A histidine on a strand of NudJ, a phosphatase from Pseudomonadota, stood out in a binding site otherwise rich in aspartates and glutamates. An 88-residue helical minibinder was modelled against this site and altered one mutation at a time. All structures and effects on binding described here were predicted by computation, and none is an experimental result.

The target sequence was: MWQPHITVAAVIEYQGSFLLVSDNTSRGVMLNQPAGHLEPNEDLIAAVIREVKEESSMDFRPEKIVGMYLYHPNPEQTYLRICFTGSLLDYTKTPCPAQDDDGVIAANWFDLATIRKRASEHRSQLVIQCIDDYLNGQLYPLSMLHNIVPNYMLKVD

The starting binder was: QESPETEDEDNYPLRHVSRALKRRLVERGMSREDAKQLIKRLVDAAKNGRYDAEAMRELQRRLGDDPANQILIRRLEELLEKERRRQQ

Predicted complex (target, then binder):
Amino acid sequence: MWQPHITVAAVIEYQGSFLLVSDNTSRGVMLNQPAGHLEPNEDLIAAVIREVKEESSMDFRPEKIVGMYLYHPNPEQTYLRICFTGSLLDYTKTPCPAQDDDGVIAANWFDLATIRKRASEHRSQLVIQCIDDYLNGQLYPLSMLHNIVPNYMLKVD
Amino acid sequence: QESPETEDEDNYPLRHVSRALKRRLVERGMSREDAKQLIKRLVDAAKNGRYDAEAMRELQRRLGDDPANQILIRRLEELLEKERRRQQ
Repeated sequence: MWQPHITVAAVIEYQGSFLLVSDNTSRGVMLNQPAGHLEPNEDLIAAVIREVKEESSMDFRPEKIVGMYLYHPNPEQTYLRICFTGSLLDYTKTPCPAQDDDGVIAANWFDLATIRKRASEHRSQLVIQCIDDYLNGQLYPLSMLHNIVPNYMLKVD
Repeated sequence: QESPETEDEDNYPLRHVSRALKRRLVERGMSREDAKQLIKRLVDAAKNGRYDAEAMRELQRRLGDDPANQILIRRLEELLEKERRRQQ
């Protein structure tokens, strides 16, 4: 059955550099934001905190939404990326994947010039698009997101 | 017509479901290594055209009581069946 992929990602900047992960793919090692799929019954904010922690070991505090991005890498697949930005609890930690079995092999800070120069190594067009939109001041409040907990998940005797 | 590089080419649906299930097993008290091995048993069996019923029963025993976890298990079963059929 065809279904869209709902994903979350984070644009995280520190002193002119951006946090990116190195994903080991069939095309080689590709750069991406810390990112991944929304899971069943998961809140979007919880999902992006989890993905940043899993892929970089960093403790992310989402503060704004950069945008929502509809992307069709091929005729059979549709992705909706909800891209956040915000801050880290501790910038002195060295980024690294929390586990080595998930395809992400490294996490590092990259300056913008390096990111642009290495465009052929971007996992998708979304990598630079999200950064450019963030740099252009495209920011939306988190209050546009609503996690509605349905009654069937609230069991009361 | 021209096919861009895709997550399906890297078997990304299986990667993300496997990662989610491993994390949920660890949340239920399984060691990280045991969680990795349980999922690996299922995937390796499927890549050889087989179904590891014991590993699937253990996965269901550990996580199957929660509806969200059951959704991920069912998705894993679909992906493993697809993988088994590729081996025929």

The binder's first helix ran past that histidine, target H37, and presented basic side chains to acidic groups on the target's helices and loops. Its second helix reached target Q99 and D101, and its fourth rested on target P40 and N41. Each mutant was made from, and compared with, the best design so far, called the template.

K22D, in the first helix, was predicted to impair binding. The lysine had formed salt bridges with target D101 and D102, whereas the mutant could not be placed on the target with confidence. Bringing another carboxylate to this acidic loop probably turned attraction into repulsion.

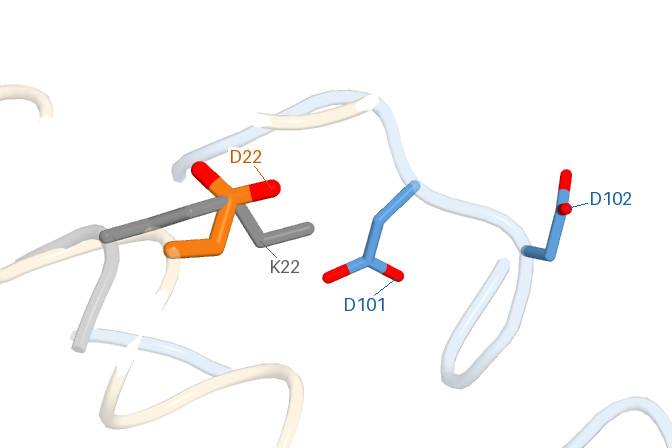
K22D beside target D101 and D102, with the old side chain in gray, the new one in orange and target residues in blue. Throughout, dashed lines are the polar contacts of just the one model drawn; the discussion ignores those that don't recur across predictions.

R15Q, also in the first helix, was predicted to weaken binding. The arginine had paired with target D23 and hydrogen-bonded to the backbone of D102, though it lay near the like charge of R123. Glutamine still hydrogen-bonded to target D102, but a neutral amide apparently could not replace the salt bridge.

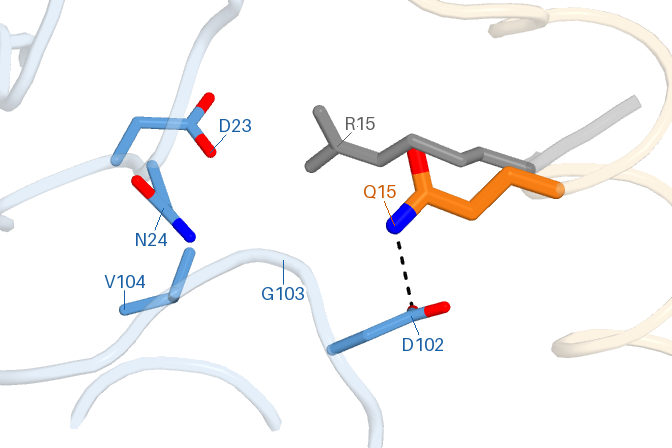
R15Q with target D23, N24, D102, G103 and V104.

For Y12W, a turn earlier, the prediction was a large improvement in binding. Tyrosine had packed only against target H37, while tryptophan also reached T7, A35, G36, Y79 and R123. The broader indole ring probably covered this strand surface more fully. The pose shifted, giving binder D8 hydrogen bonds to target S26 and a salt bridge to R27, while binder R23 and A68 lost some packing. Y12W was carried into the template.

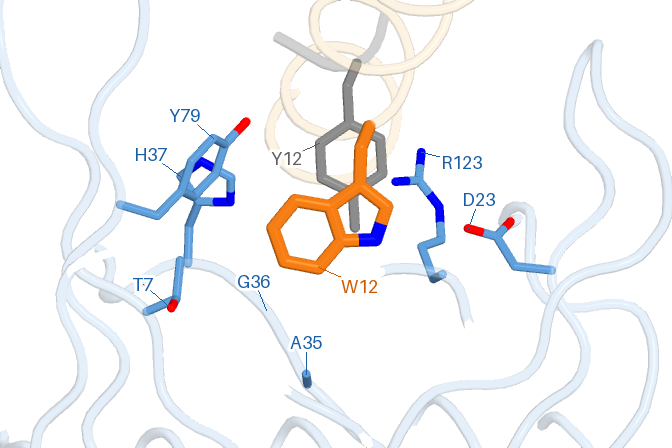
Y12W with target T7, D23, A35, G36, H37, Y79 and R123.

D8E, near the start of the first helix, left predicted binding about the same. Glutamate kept the aspartate's contact with target T25 and its hydrogen bonds to S26, but lost the salt bridge to R27 and a backbone hydrogen bond to R123. Those links seemed dispensable, and the template kept D8.

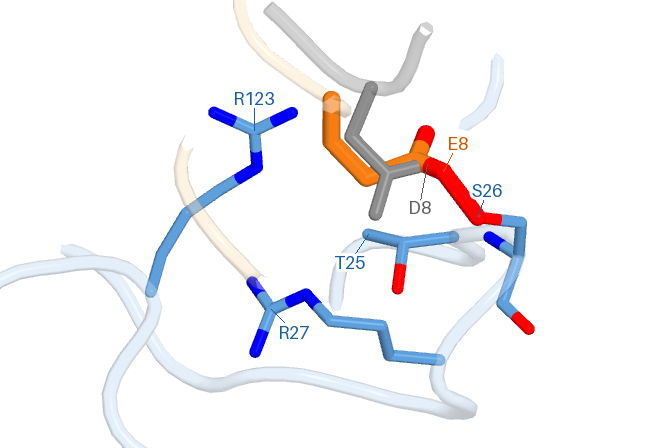
D8E with target T25, S26, R27 and R123.

R15Q, now made alongside W12, was predicted to impair binding severely. In this template the arginine paired with target D23 and both packed against and hydrogen-bonded to G103. Glutamine merely grazed target N24 and G103, and binder E9, D10 and W12 lost contacts too. The arginine's reach and charge may have steadied this whole stretch of helix.

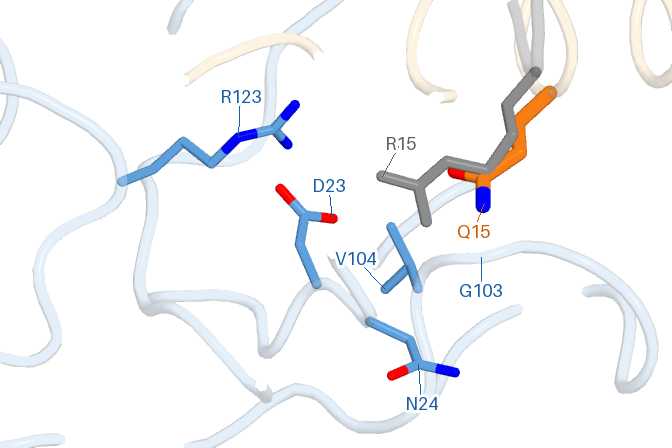
R15Q with target D23, N24, G103, V104 and R123.

In the second helix, R32E was predicted to impair binding. Arginine had lain against target Q99 and formed salt bridges with D101 and D102, but glutamate made no lasting contact. Binder R19 and K36 found new acidic partners, yet R19 lost its packing and backbone hydrogen bond at target D102. Added negative charge probably unsettled the binder's fit against this loop.

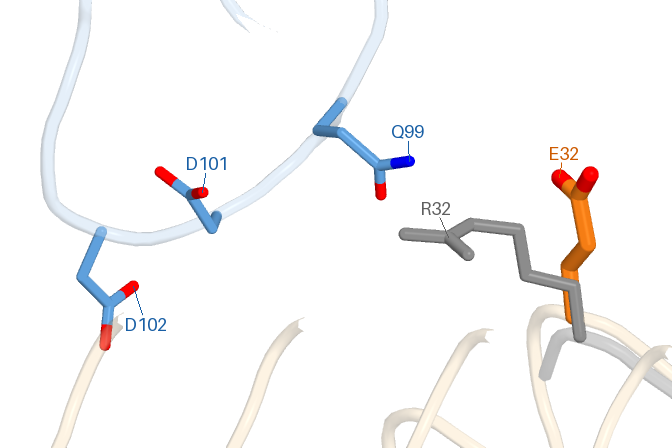
R32E with target Q99, D101 and D102.

With D10S, in the first helix, predicted binding fell sharply. The aspartate's hydrogen bond to target Q77 gave way to one from the serine backbone to target H5. The pose shifted, and binder D8 lost its hydrogen bonds to target S26 and R123. Aspartate may have helped position the start of the helix, although the contacts alone did not account for so large an effect.

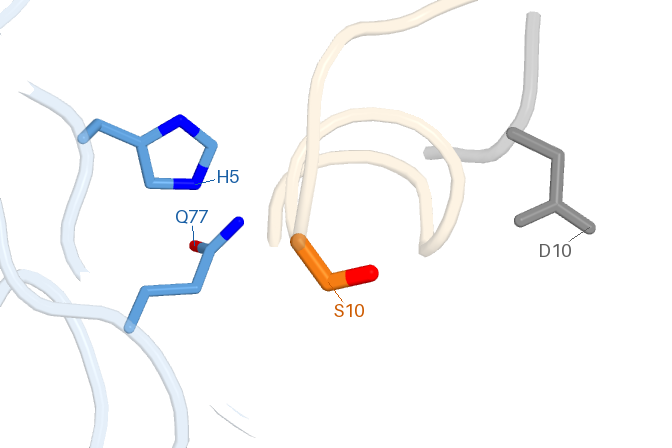
D10S with target H5 and Q77, the template superposed on the mutant's pose.

R23Y, further along that helix, was predicted to impair binding greatly. Arginine had bridged target E39 and E54 despite the nearby positive charge of R50, and with tyrosine no reliable pose emerged. A bulky, neutral ring was presumably a poor partner for these carboxylates.

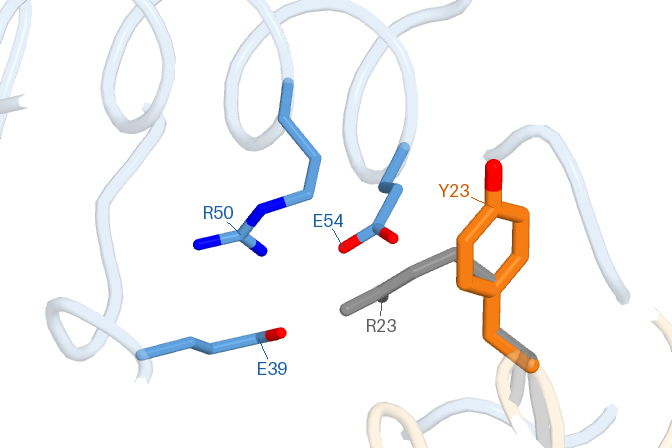
R23Y with target E39, R50 and E54, the mutant superposed on the template's pose.

A68G, in the fourth helix, made no appreciable difference to predicted binding. Alanine and glycine alike only brushed target P40 and N41, so the methyl group seemed to contribute little. Binder H16 lost its hydrogen bond to the backbone of target A35 without evident cost. The template kept A68.

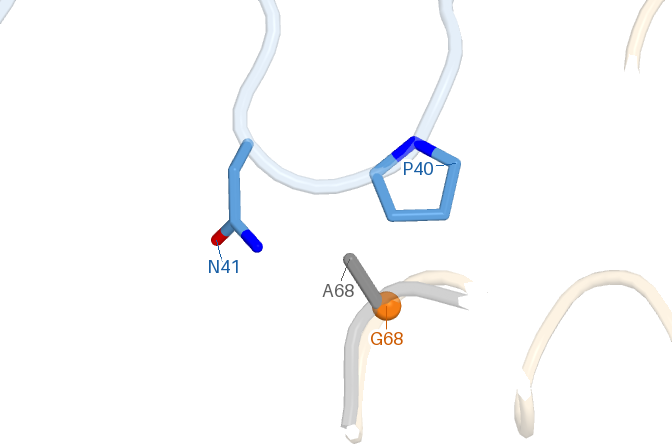
A68G with target P40 and N41.

A large loss of binding was predicted for H16L, in the middle of the first helix. Histidine had packed against target G36 and H37 and hydrogen-bonded to the backbone of A35. Leucine retained only the packing on target H37, and the binder adopted a different pose. Since the hydrogen bond had also vanished harmlessly in A68G, the flat, polar ring's overall fit probably mattered more than that bond alone.

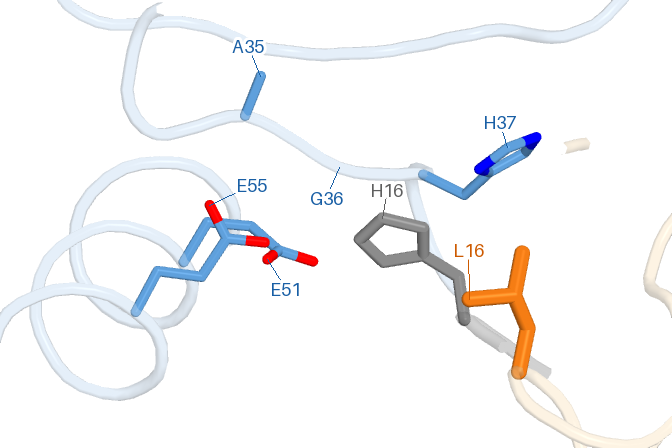
H16L with target A35, G36, H37, E51 and E55.

K22L was predicted to impair binding markedly. Lysine had paired with target D101 and D102 and hydrogen-bonded to the D101 backbone, whereas leucine held no steady contact. The pose shifted, and binder D10 took over the hydrogen bonds to target S26 from D8. Together with K22D, this suggested that the position needed a positive charge, not just the absence of a negative one.

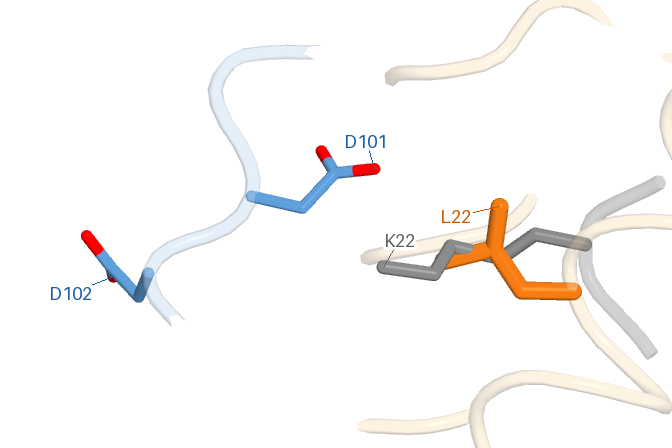
K22L with target D101 and D102.

Predicted binding was essentially unchanged by D8H. Histidine kept none of the aspartate's contacts with target T25, S26, R27 and R123, and binder E9 lost contacts with target P73, Q77 and Y79. The contacts did not explain this tolerance, and D8 stayed in the template.

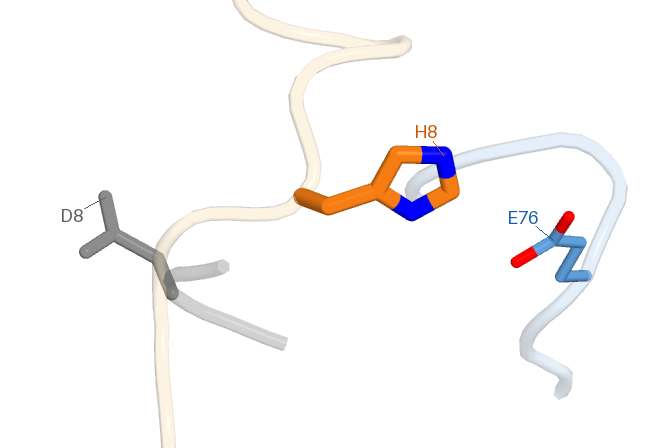
D8H with target E76, the template superposed on the mutant's pose.

P13S, next to W12, was predicted to improve binding. Proline had packed against target H5 and H37, while serine hydrogen-bonded to H37. Binder H16 also gained a hydrogen bond to target H37, and binder E9 traded backbone hydrogen bonds to target Q77 and Y79 for packing on Q77. A small hydroxyl likely suited the target's imidazole, and removing proline may also have relaxed the helix. P13S joined Y12W in the template.

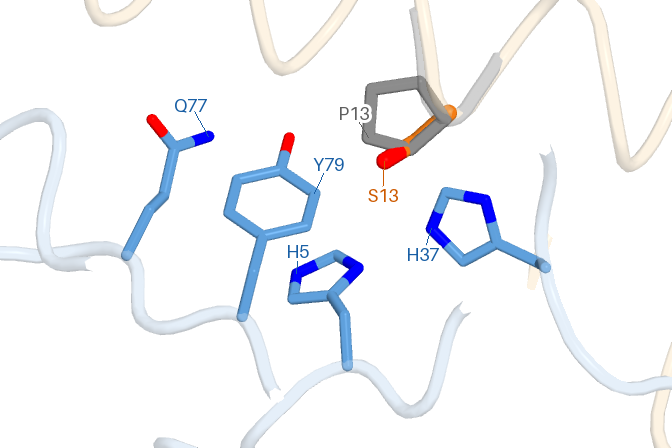
P13S with target H5, H37, Q77 and Y79.

On that template, D8L was predicted to impair binding strongly. Leucine gave up the aspartate's contacts with target T25, S26, R27 and R123 and only skimmed Q77. The pose shifted, and binder E9 lost its polar links to target Y79 and R123. Because histidine had shed the same aspartate contacts harmlessly, leucine's hydrophobicity or the changed template may have been responsible.

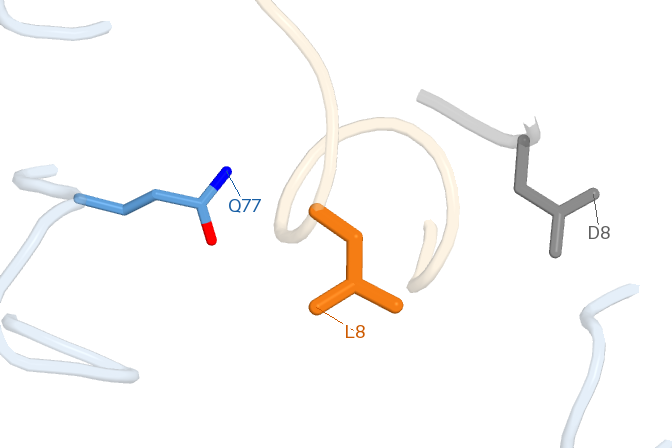
D8L with target Q77, the template superposed on the mutant's pose.

For K22P, a severe drop in binding was predicted. The lysine's links to target D101 and D102 were gone, and the mutant had no dependable pose. Like aspartate and leucine, proline offered this loop no positive charge, and it may have distorted the helix as well.

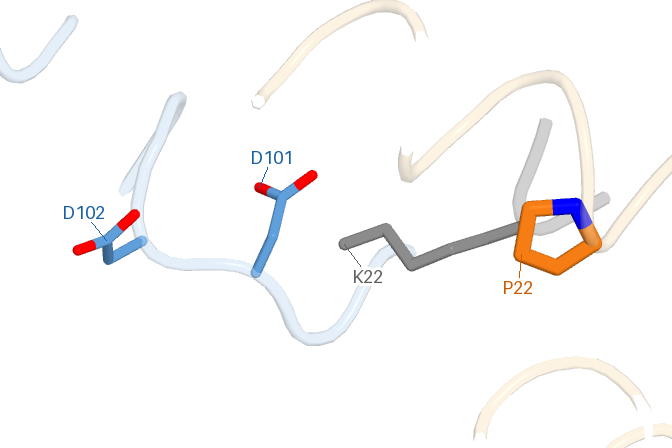
K22P with target D101 and D102.

R32T was predicted to leave binding much as it was. Threonine lost the arginine's contacts with target Q99, D101 and D102, and binder K22 lost its salt bridge to D102. The R32 contacts thus appeared optional, which pointed to the negative charge as the likely problem in R32E. The template retained R32.

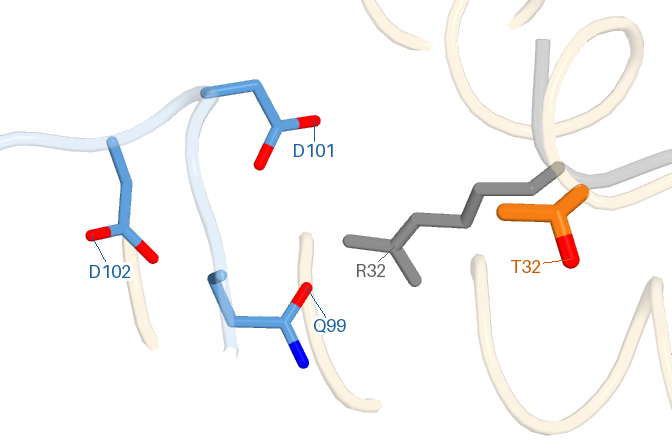
R32T with target Q99, D101 and D102.

E9P, early in the first helix, was predicted to impair binding substantially. Glutamate had packed against target P73, Q77 and Y79, hydrogen-bonded to Y79 and paired with R123. Proline kept only the packing on target Q77 and Y79, and binder D8 lost contacts with T25 and S26. Binder E7 picked up a salt bridge to target R123, but this apparently did not offset the lost polar contacts or the constrained backbone.

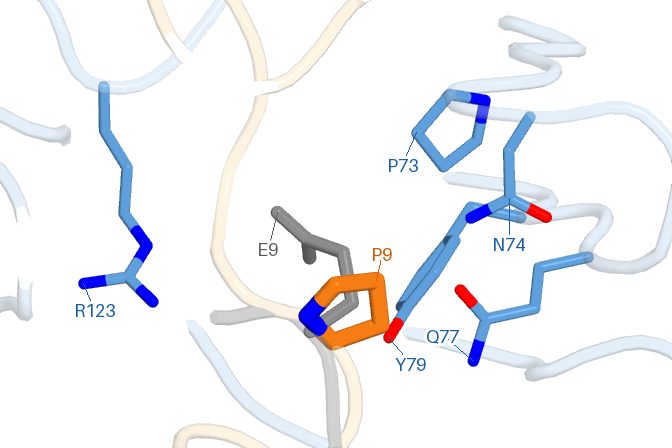
E9P with target P73, N74, Q77, Y79 and R123.

I71Q, in the fourth helix, had little effect on predicted binding. Isoleucine had packed against target P40, which glutamine hardly reached. This hydrophobic contact seemed peripheral, and I71 was kept.

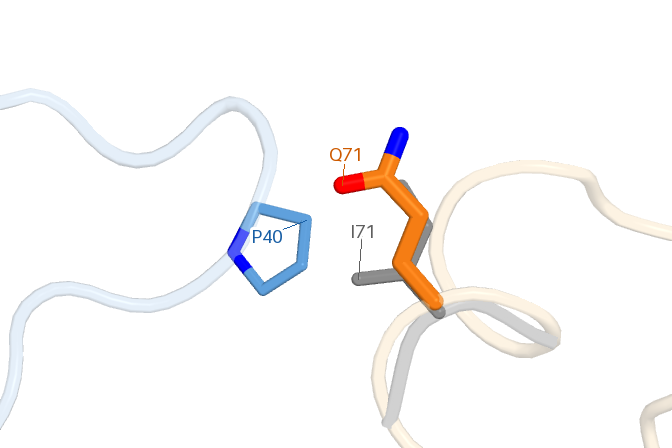
I71Q with target P40.

The best design overall carried Y12W and P13S. It was predicted to bind far better than the starting binder, with a confidently modelled interface. Its sequence was: QESPETEDEDNWSLRHVSRALKRRLVERGMSREDAKQLIKRLVDAAKNGRYDAEAMRELQRRLGDDPANQILIRRLEELLEKERRRQQ

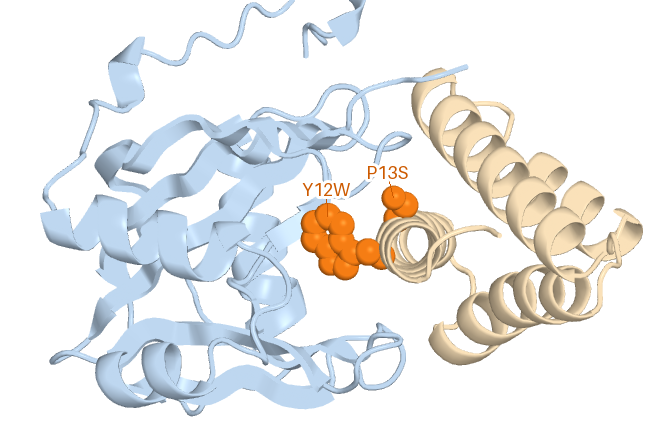
The final complex, with the target in pale blue, the binder in pale orange and side chains that differ from the start as orange spheres.

For this target, the predictions favored an interface carried by the first helix. Around target H37, they favored a broad aromatic ring at binder position 12, a small hydrogen-bonding side chain at 13 and histidine over leucine at 16. Toward the acidic surface, they favored long, positive side chains: binder R15 for target D23, K22 for D101 and D102, and R23 for E39 and E54. Binder R19 also paired extensively with that surface, but was never mutated. At the start of the helix, they favored the acidic E9 and D10, facing target Y79, R123 and Q77.

Binder position 8 accepted other polar side chains, position 32 accepted neutral threonine, and positions 68 and 71 tolerated the changes tried. The changes predicted to harm binding, and so best avoided, were removing the positive charge at 15, 22 or 23, placing an acid near target D101 and D102, putting leucine at 8 or 16, and replacing E9 with proline or D10 with serine.